# Designing an antibody Fv against the ribonuclease P protein component from Nesterenkonia

Target sequence (residues named without a prefix): MLPRDHRLTASRDFGAVMRRGARAGGSAVVVTVLFRQTEPDTERDAEPAPWRGGLIVSKAVGNAVVRHRTQRRLRHILAELMAEPGLIPEGVGVDVVVRALQQVPETSHEELLGEVRSGIRRAVKKARRHLERTDA

Starting Fv (heavy chain H: and light chain L:, each numbered sequentially): VH: EVQLQQSGAELVRAGSSVKMSCKASGYNFEVSVMNWVKQRPGQGLEWIGYIQIFFDKTKYNEKFKGKTTLTVDKSSSTAYMQLRSLTSEDSAVYFCARFSNLSTRGDGFYWGQGTTLTVSS VL: DIQMTQTTSSLSASLGDRVTISCRASQDISKYLNWYQQKPDGTVKLLIYYASKLGSGVPSRFSGSGSGTDYSLTISNLEQEDIATYFCQQVYSLPYTFGGGTKLEIK

In silico complex, binder last:
Amino acid sequence: MLPRDHRLTASRDFGAVMRRGARAGGSAVVVTVLFRQTEPDTERDAEPAPWRGGLIVSKAVGNAVVRHRTQRRLRHILAELMAEPGLIPEGVGVDVVVRALQQVPETSHEELLGEVRSGIRRAVKKARRHLERTDA
Amino acid sequence: EVQLQQSGAELVRAGSSVKMSCKASGYNFEVSVMNWVKQRPGQGLEWIGYIQIFFDKTKYNEKFKGKTTLTVDKSSSTAYMQLRSLTSEDSAVYFCARFSNLSTRGDGFYWGQGTTLTVSS
Amino acid sequence: DIQMTQTTSSLSASLGDRVTISCRASQDISKYLNWYQQKPDGTVKLLIYYASKLGSGVPSRFSGSGSGTDYSLTISNLEQEDIATYFCQQVYSLPYTFGGGTKLEIK
Repeated sequence: MLPRDHRLTASRDFGAVMRRGARAGGSAVVVTVLFRQTEPDTERDAEPAPWRGGLIVSKAVGNAVVRHRTQRRLRHILAELMAEPGLIPEGVGVDVVVRALQQVPETSHEELLGEVRSGIRRAVKKARRHLERTDA
Repeated sequence: EVQLQQSGAELVRAGSSVKMSCKASGYNFEVSVMNWVKQRPGQGLEWIGYIQIFFDKTKYNEKFKGKTTLTVDKSSSTAYMQLRSLTSEDSAVYFCARFSNLSTRGDGFYWGQGTTLTVSS
Repeated sequence: DIQMTQTTSSLSASLGDRVTISCRASQDISKYLNWYQQKPDGTVKLLIYYASKLGSGVPSRFSGSGSGTDYSLTISNLEQEDIATYFCQQVYSLPYTFGGGTKLEIK
């Protein structure tokens, strides 16, 4: 279950990830990562949660029962992985969206966890390279 | 076990430069942020700046801009701080430190043992 | 810059006592406050993060509280090893800043 502060809920923020984020695909999921701009030094707001997560589980995955179960599985996996030390960079806001592919209902927990972890790692690396090119 | 091992004490002449090191082990250095802190004798602690290693991006306390340069060598998991144009005001103990704020706070706080810098006239 | 004030620079107490060390920020820092212990040999370690959360491996006799601008560190059942200087630090905004420290001595 994603805590409220770690939910990617606004449609424009979700859309920004899907438009500008870096994607890494696997057999069961596609992970998209977007780094939020570095916290402005001149803003004195409380620092928001360092990461926010969202899921895409379409009707292609199954009926409502299957989709709800898929959402629960991925929500748990995402919360676990985003708390894993050394997976995401410190000191930057990270928005992540996990899209479930049709294979998720048939994918074991261990395999799905590995797919999402690998996707996050690859998408983070890709998102960094994308920023380096646009800054040059 | 997380360790931040700093280089040894330095005695240097005023007007010169010094570069001290902080070697990290026991955690993923590349995705972390390394901070540097100054403590003059009998004084409090002053934050100098940090380097966000993943993006090779530095932030400095305005008070230390022009005085300091923060760098890293990712291959050796070592952070460096160079101080230039040394004066007696630069005589202090310097710490490297891994701070956390919200994202990794519970398990991300470590301090090096400190490097004593003495600047002679 | 956010100024952090520890009005008590030195504090004497007896073994077994309960002591409270105060820290005030010049503006609301929304609990983005840490407490550190510096031993006489110069070694620094975390005690409390996010105003009230206990650092890894820190004895439960240490606790933190506060919100807004006013924060405190409490040490229950004071022990000999607690002889140290205690610093608060805000991590709300750059530049990060520390309180001036409170030196704790055992009578």

All structures and outcomes described here came from computational prediction, and none was measured in an experiment.

## Variant 1: H:S32L

H:S32L, in CDR-H1, made the Fv a better predicted binder. Serine had only grazed Glu90, in a target loop, and leucine did no more. The differences lay elsewhere: H:Tyr27 settled against Pro85 and Gly86 and hydrogen-bonded to the Gly86 backbone, while L:Tyr32 stopped packing against Ala46 and Glu47. The larger side chain may have helped indirectly, by adjusting how CDR-H1 sat. This variant became the running best.

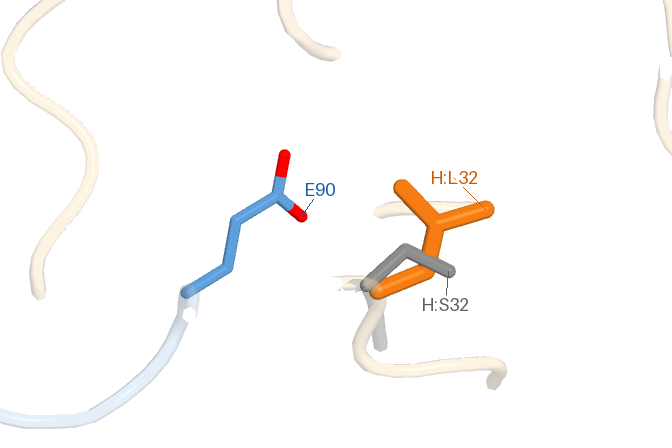
H:S32L near Glu90, with the old side chain in gray, the new one in orange and target residues in blue. These views use one predicted model apiece and draw its polar contacts as dashes; the text follows the consensus of the predictions, so the two can differ.

## Variant 2: H:K57N + H:L102R

Combining H:K57N in CDR-H2 with H:L102R in CDR-H3 was predicted to be harmful. Neither lysine nor asparagine at H:57 held a steady contact. H:Leu102 had rested on Gly91, whereas the arginine only brushed Pro48. The pose shifted, and L:Tyr32 came away from Arg44. Trading a packing contact for a charge with no partner may have been the cost, although the two substitutions could not be separated. Neither was kept.

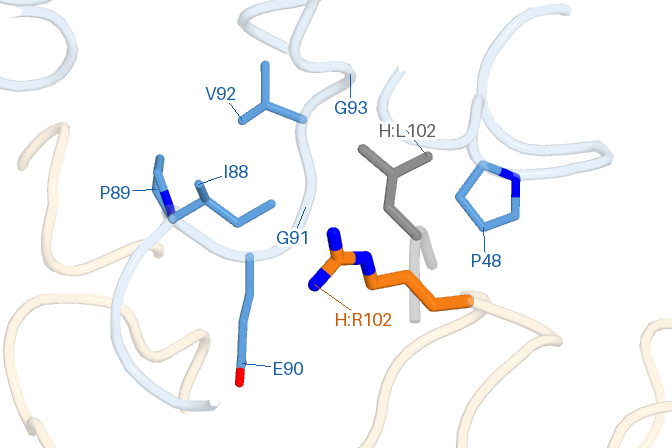
H:L102R, with Pro48 and the target stretch from Ile88 to Gly93.

## Variant 3: H:L102Y + H:R105T

The CDR-H3 pair H:L102Y + H:R105T left predicted binding about the same. In a shifted pose, the tyrosine lay along Glu47, Pro48, Ala49 and Pro50, hydrogen-bonding to the backbone of that stretch. Threonine, however, did not replace the bond from H:Arg105 to the Ala83 backbone. H:Tyr27 also lost a hydrogen bond to Glu90, and H:Phe55 exchanged Pro89 for Leu131. Gains and losses seemed to cancel, and the running best stayed unchanged.

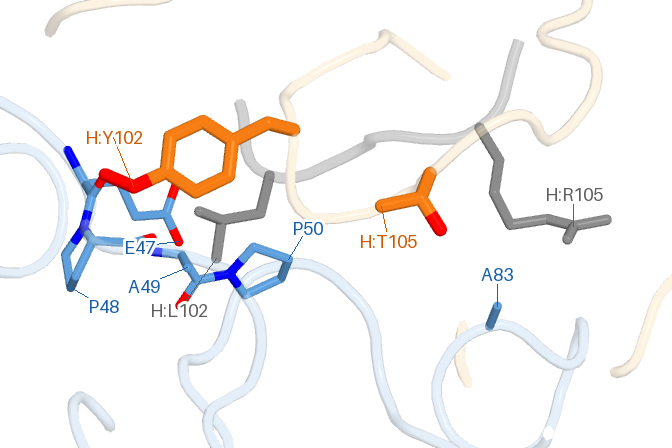
H:L102Y + H:R105T with Glu47 to Pro50 and Ala83, the old binder superimposed on the new pose.

## Variant 4: H:R98Y + H:S100I + H:R105K

A poorer predicted binder came from H:R98Y + H:S100I + H:R105K, all in CDR-H3. H:Arg98 had formed a salt bridge with Glu90, and the uncharged tyrosine found no lasting contact. Isoleucine at H:100 only skimmed Glu90. Lysine at H:105 lay against Glu47 instead of bonding to the Ala83 backbone, and H:Phe55 left Pro89. The missing salt bridge was a plausible cause, though it was not tested alone. The set was dropped.

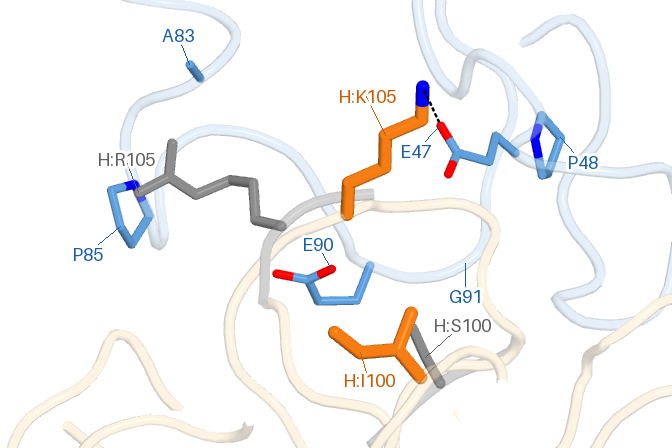
H:R105K and H:S100I, with Glu47, Pro48, Ala83, Pro85, Glu90 and Gly91.

## Variant 5: H:V33I + H:L102R

H:V33I in CDR-H1, together with H:L102R, was predicted to be helpful. Isoleucine packed against Glu90 as valine had, and also hydrogen-bonded to it through its own backbone. The pose shifted, and H:Arg102 formed a salt bridge with Glu47 in place of leucine's contact with Gly91. H:Phe55 moved from Pro89 to Leu131, while the contacts of H:Tyr27 with Glu90 and L:Tyr32 with Arg44 disappeared.

The same arginine had found no acidic partner in variant 2, which suggested that its value depended on the pose and on the accompanying substitution. Both changes entered the running best.

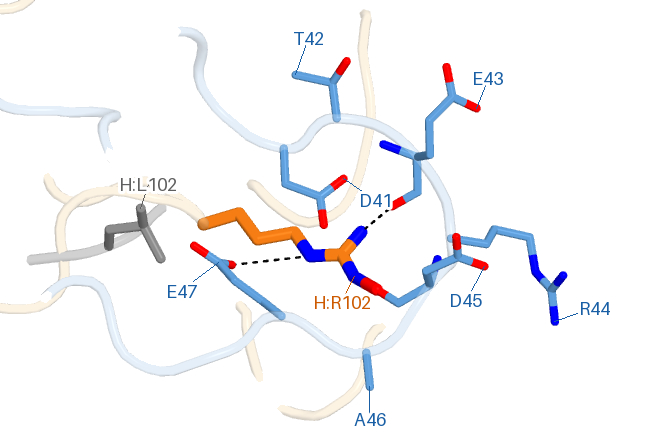
H:L102R beside the target loop from Asp41 to Glu47, the old binder superimposed on the new pose.

## Variant 6: H:Y50W + H:F54Y + H:T104V + L:Y32M

With H:Y50W + H:F54Y + H:T104V + L:Y32M, the Fv was a far poorer predicted binder. It could not be placed reliably on the target, so only the old contacts offered clues. In CDR-H2, H:Tyr50 had rested on Pro40, and H:Phe54 had nestled among Phe35, Pro89, Val124 and Arg128. H:Thr104 had packed against Glu90, while L:Tyr32 had just reached Glu47. A hydroxyl in the largely nonpolar site of H:Phe54, or a bulkier ring at Pro40, might have fitted badly, but no single substitution could be blamed. All were discarded.

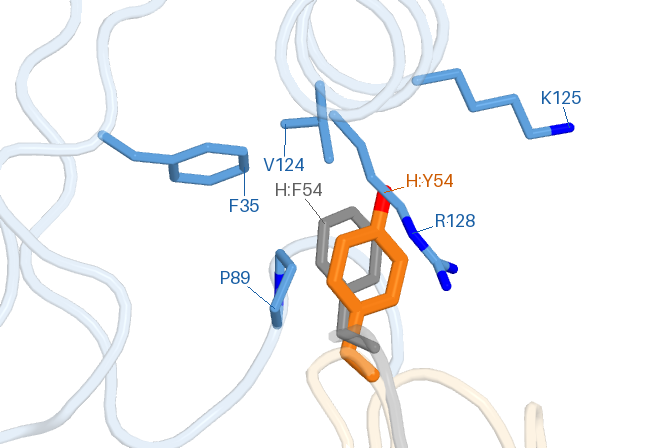
H:F54Y, with Phe35, Pro89, Val124, Lys125 and Arg128.

## Variant 7: H:K57N + H:S100T

The prediction for H:K57N + H:S100T was that the pair would be harmful. In the running best, H:Lys57 now formed a salt bridge with Glu39, which the shorter, neutral asparagine could not maintain. Neither serine nor threonine at H:100 engaged the target steadily. As the pose shifted, H:Gln52 bonded to the Gly91 backbone and L:Leu94 met Asp45, but H:Phe54 lost its backbone hydrogen bond to Arg128 and H:Phe55 stopped packing against that residue. These losses probably outweighed the gains, and the pair was set aside.

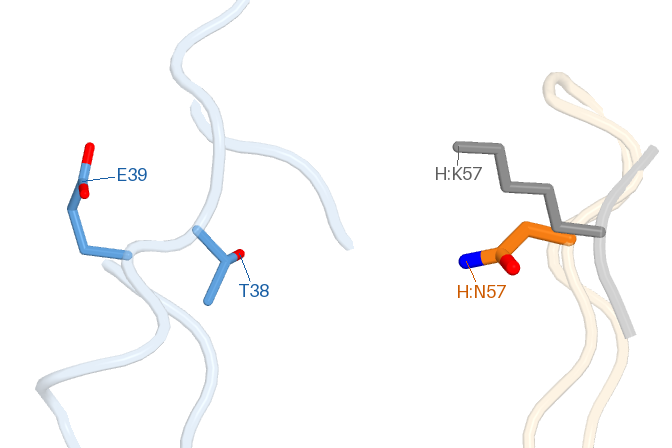
H:K57N beside Thr38 and Glu39.

## Variant 8: H:T58I + H:S100T + H:N101P + L:S93R

H:T58I + H:S100T + H:N101P + L:S93R yielded a better predicted binder. None of the replaced residues had held a steady contact, and H:Ile58 made none either. In the new pose, however, H:Thr100 hydrogen-bonded to Glu90, H:Pro101 packed against Pro40, and L:Arg93 in CDR-L3 formed a salt bridge with Asp45. H:Arg102 stopped packing against Glu47 but bonded to the backbone of Asp41 and Arg44. L:Tyr92 also bonded to Asp45, while H:Phe54 drew away from Phe35.

Putting idle positions to work, particularly along this acidic loop, likely explained the improvement. The credit belonged to the group, which was carried forward whole.

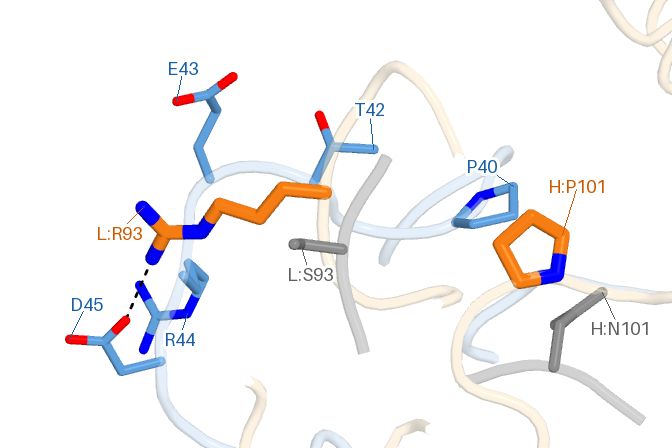
L:S93R and H:N101P, with Pro40 and the stretch from Thr42 to Asp45.

## Variant 9: H:K57N + H:F109Y + L:S30N

Taken together, H:K57N + H:F109Y + L:S30N were predicted to be helpful. By this stage H:Lys57 merely packed against Glu39, so, unlike in variant 7, there was no salt bridge to lose. Asparagine lightly touched Glu39 and Pro40. Positions H:109 and L:30 had no steady contact before or after.

Elsewhere, H:Glu30 gained a salt bridge with Lys125 and H:Gln52 bonded to the Thr38 backbone, while H:Tyr27 let go of Pro85 and Gly86. The substituted residues' own contacts did not explain the gain, which may have been indirect. The variant became the running best.

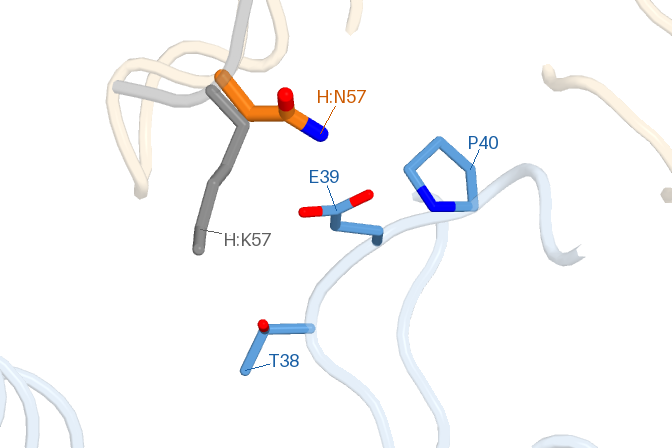
H:K57N next to Thr38, Glu39 and Pro40.

## Variant 10: L:Y96R

The single CDR-L3 substitution L:Y96R produced a much poorer predicted binder. Tyrosine had only grazed Asp41, and arginine formed a salt bridge with Asp45. But the bridges from H:Glu30 to Lys125 and from H:Lys59 to Glu39 vanished, as did the packing of H:Phe55 against Arg128. New contacts with Gly86, Thr42 and Ala46 evidently did not compensate.

Asp45 already had a partner in L:Arg93, so another arginine may have added little. Position L:96 also typically lies where the two variable domains meet, and losing its ring may have disturbed their fit. The tyrosine stayed.

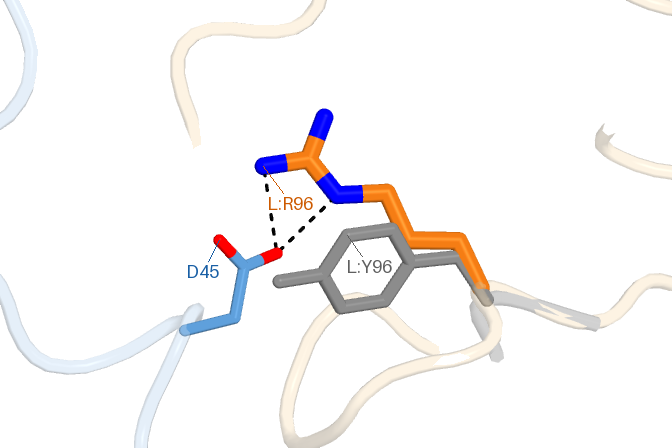
L:Y96R and Asp45, the old binder superimposed on the new pose.

## Variant 11: H:Y50N

On its own, H:Y50N was predicted to be very harmful. The tyrosine had packed against Pro40, a favorable pairing of aromatic and proline rings, and the small, polar asparagine made no steady contact. H:Gln52 and H:Phe55 both lost contacts with Thr38, and the bridge from H:Glu30 to Lys125 broke. This suggested that the tyrosine helped seat the surrounding interface, and it was retained.

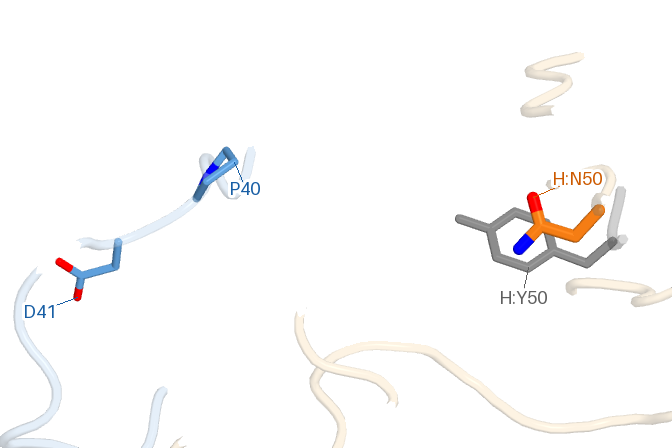
H:Y50N beside Pro40 and Asp41.

## Variant 12: H:I33E + H:R102K + L:R93Y

H:I33E + H:R102K + L:R93Y made a far poorer predicted binder, with no dependable pose. H:Ile33 had packed against Pro40 and Glu90, so glutamate there risked repelling Glu90. Tyrosine at L:93 could not preserve the salt bridge with Asp45. Lysine at H:102 kept its charge, but lacked the guanidinium group suited to engaging both Glu47 and the Arg44 backbone. A worse charge match to the acidic loops was a reasonable explanation, and nothing was kept.

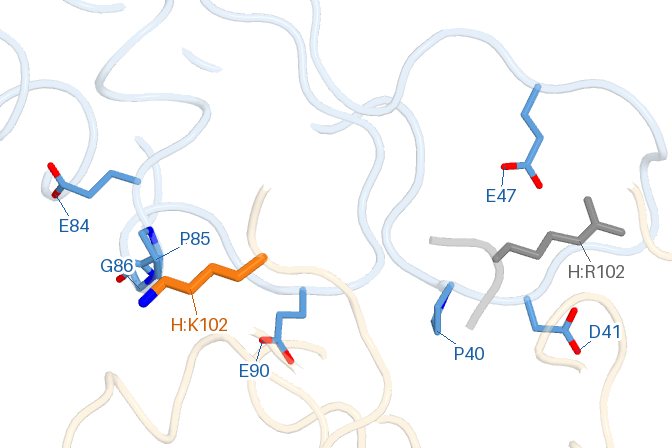
H:R102K with Pro40, Asp41, Glu47, Glu84 to Gly86 and Glu90, the variant superimposed on the earlier design's pose.

## Variant 13: H:N28R + H:E30Y + H:Y50K

The combination H:N28R + H:E30Y + H:Y50K was predicted to be severely harmful, and its position on the target was uncertain. H:Asn28 had hydrogen-bonded to the Gly86 backbone, H:Glu30 had paired with Lys125 and Arg128, and H:Tyr50 had covered Pro40. Removing an acid and adding an arginine near the target's basic helix probably hurt. So might losing the H:50 ring, given variant 11. The running best was unchanged.

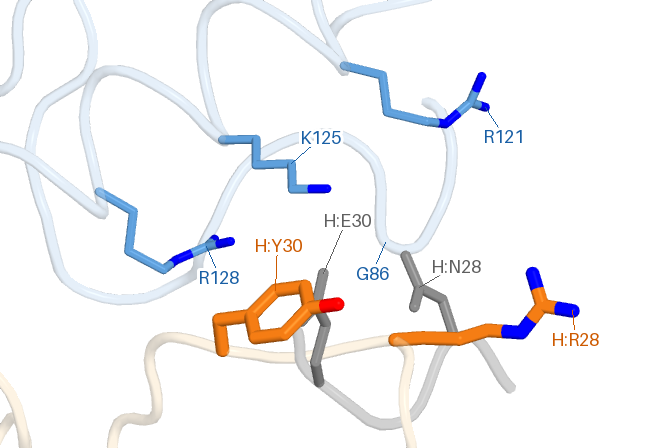
H:N28R and H:E30Y, with Gly86, Arg121, Lys125 and Arg128.

## Variant 14: H:I33H + H:F54V + H:T100K

A much poorer predicted binder resulted from H:I33H + H:F54V + H:T100K. No trustworthy pose emerged, leaving the cause open. Histidine put a polar ring where isoleucine had fitted against Pro40 and Glu90. Valine was probably too small to span Phe35, Pro89, Val124 and Arg128 as phenylalanine had. Lysine might have suited Glu90, which H:Thr100 now touched only lightly, but any such benefit was hidden. These substitutions were dropped.

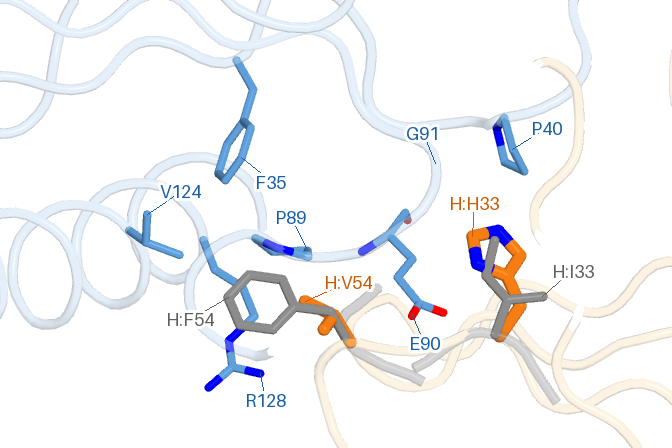
H:F54V and H:I33H with Phe35, Pro40, Pro89 to Gly91, Val124 and Arg128, the variant superimposed on the earlier design's pose.

## The final design

Variant 9 was the best overall, a far better predicted binder than the starting Fv, with a confidently modelled interface. It carried H:S32L + H:V33I + H:K57N + H:T58I + H:S100T + H:N101P + H:L102R + H:F109Y + L:S30N + L:S93R.

Final sequence: VH: EVQLQQSGAELVRAGSSVKMSCKASGYNFEVLIMNWVKQRPGQGLEWIGYIQIFFDNIKYNEKFKGKTTLTVDKSSSTAYMQLRSLTSEDSAVYFCARFTPRSTRGDGYYWGQGTTLTVSS VL: DIQMTQTTSSLSASLGDRVTISCRASQDINKYLNWYQQKPDGTVKLLIYYASKLGSGVPSRFSGSGSGTDYSLTISNLEQEDIATYFCQQVYRLPYTFGGGTKLEIK

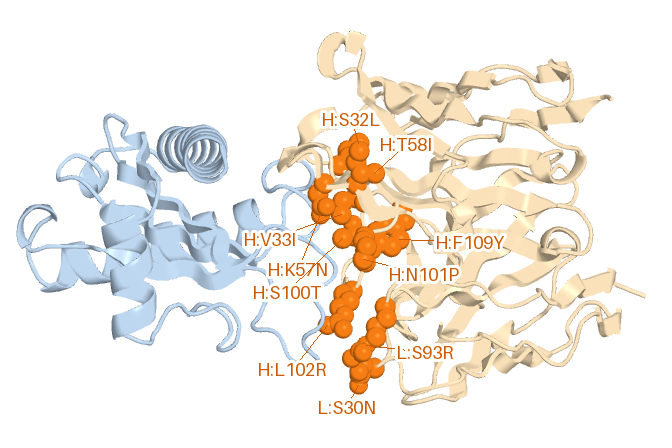
The whole final complex, with the target in pale blue, the binder in pale orange and side chains that differ from the start as orange spheres.

## What this target wants from a binder

The predictions favored charges matched to each part of the surface. The acidic loop from Glu39 to Glu47 took positive partners: H:Lys59 for Glu39, L:Arg93 for Asp45 and H:Arg102 for Glu47. Glu90 paired with H:Arg98, while the basic helix took an acid, H:Glu30, at Lys125 and Arg128.

They also favored rings and nonpolar side chains between those charges. H:Phe54 and H:Phe55 covered the patch around Phe35, Pro89, Val92, Val124, Arg128 and Leu131. Pro40 was met by H:Ile33, H:Pro101 and H:Tyr50, whose importance was shown by a single substitution. Hydrogen bonds from H:Asn28, H:Val31, H:Gln52 and H:Arg105 engaged exposed target backbone.

The models argued most directly against shrinking H:Tyr50 to a polar residue or putting arginine at L:96. With less certainty, since the changes came in groups, they disfavored altering H:Phe54, placing polar residues at H:33 and removing paired charges. A new salt bridge was not enough to improve predicted binding when established contacts were lost to make it.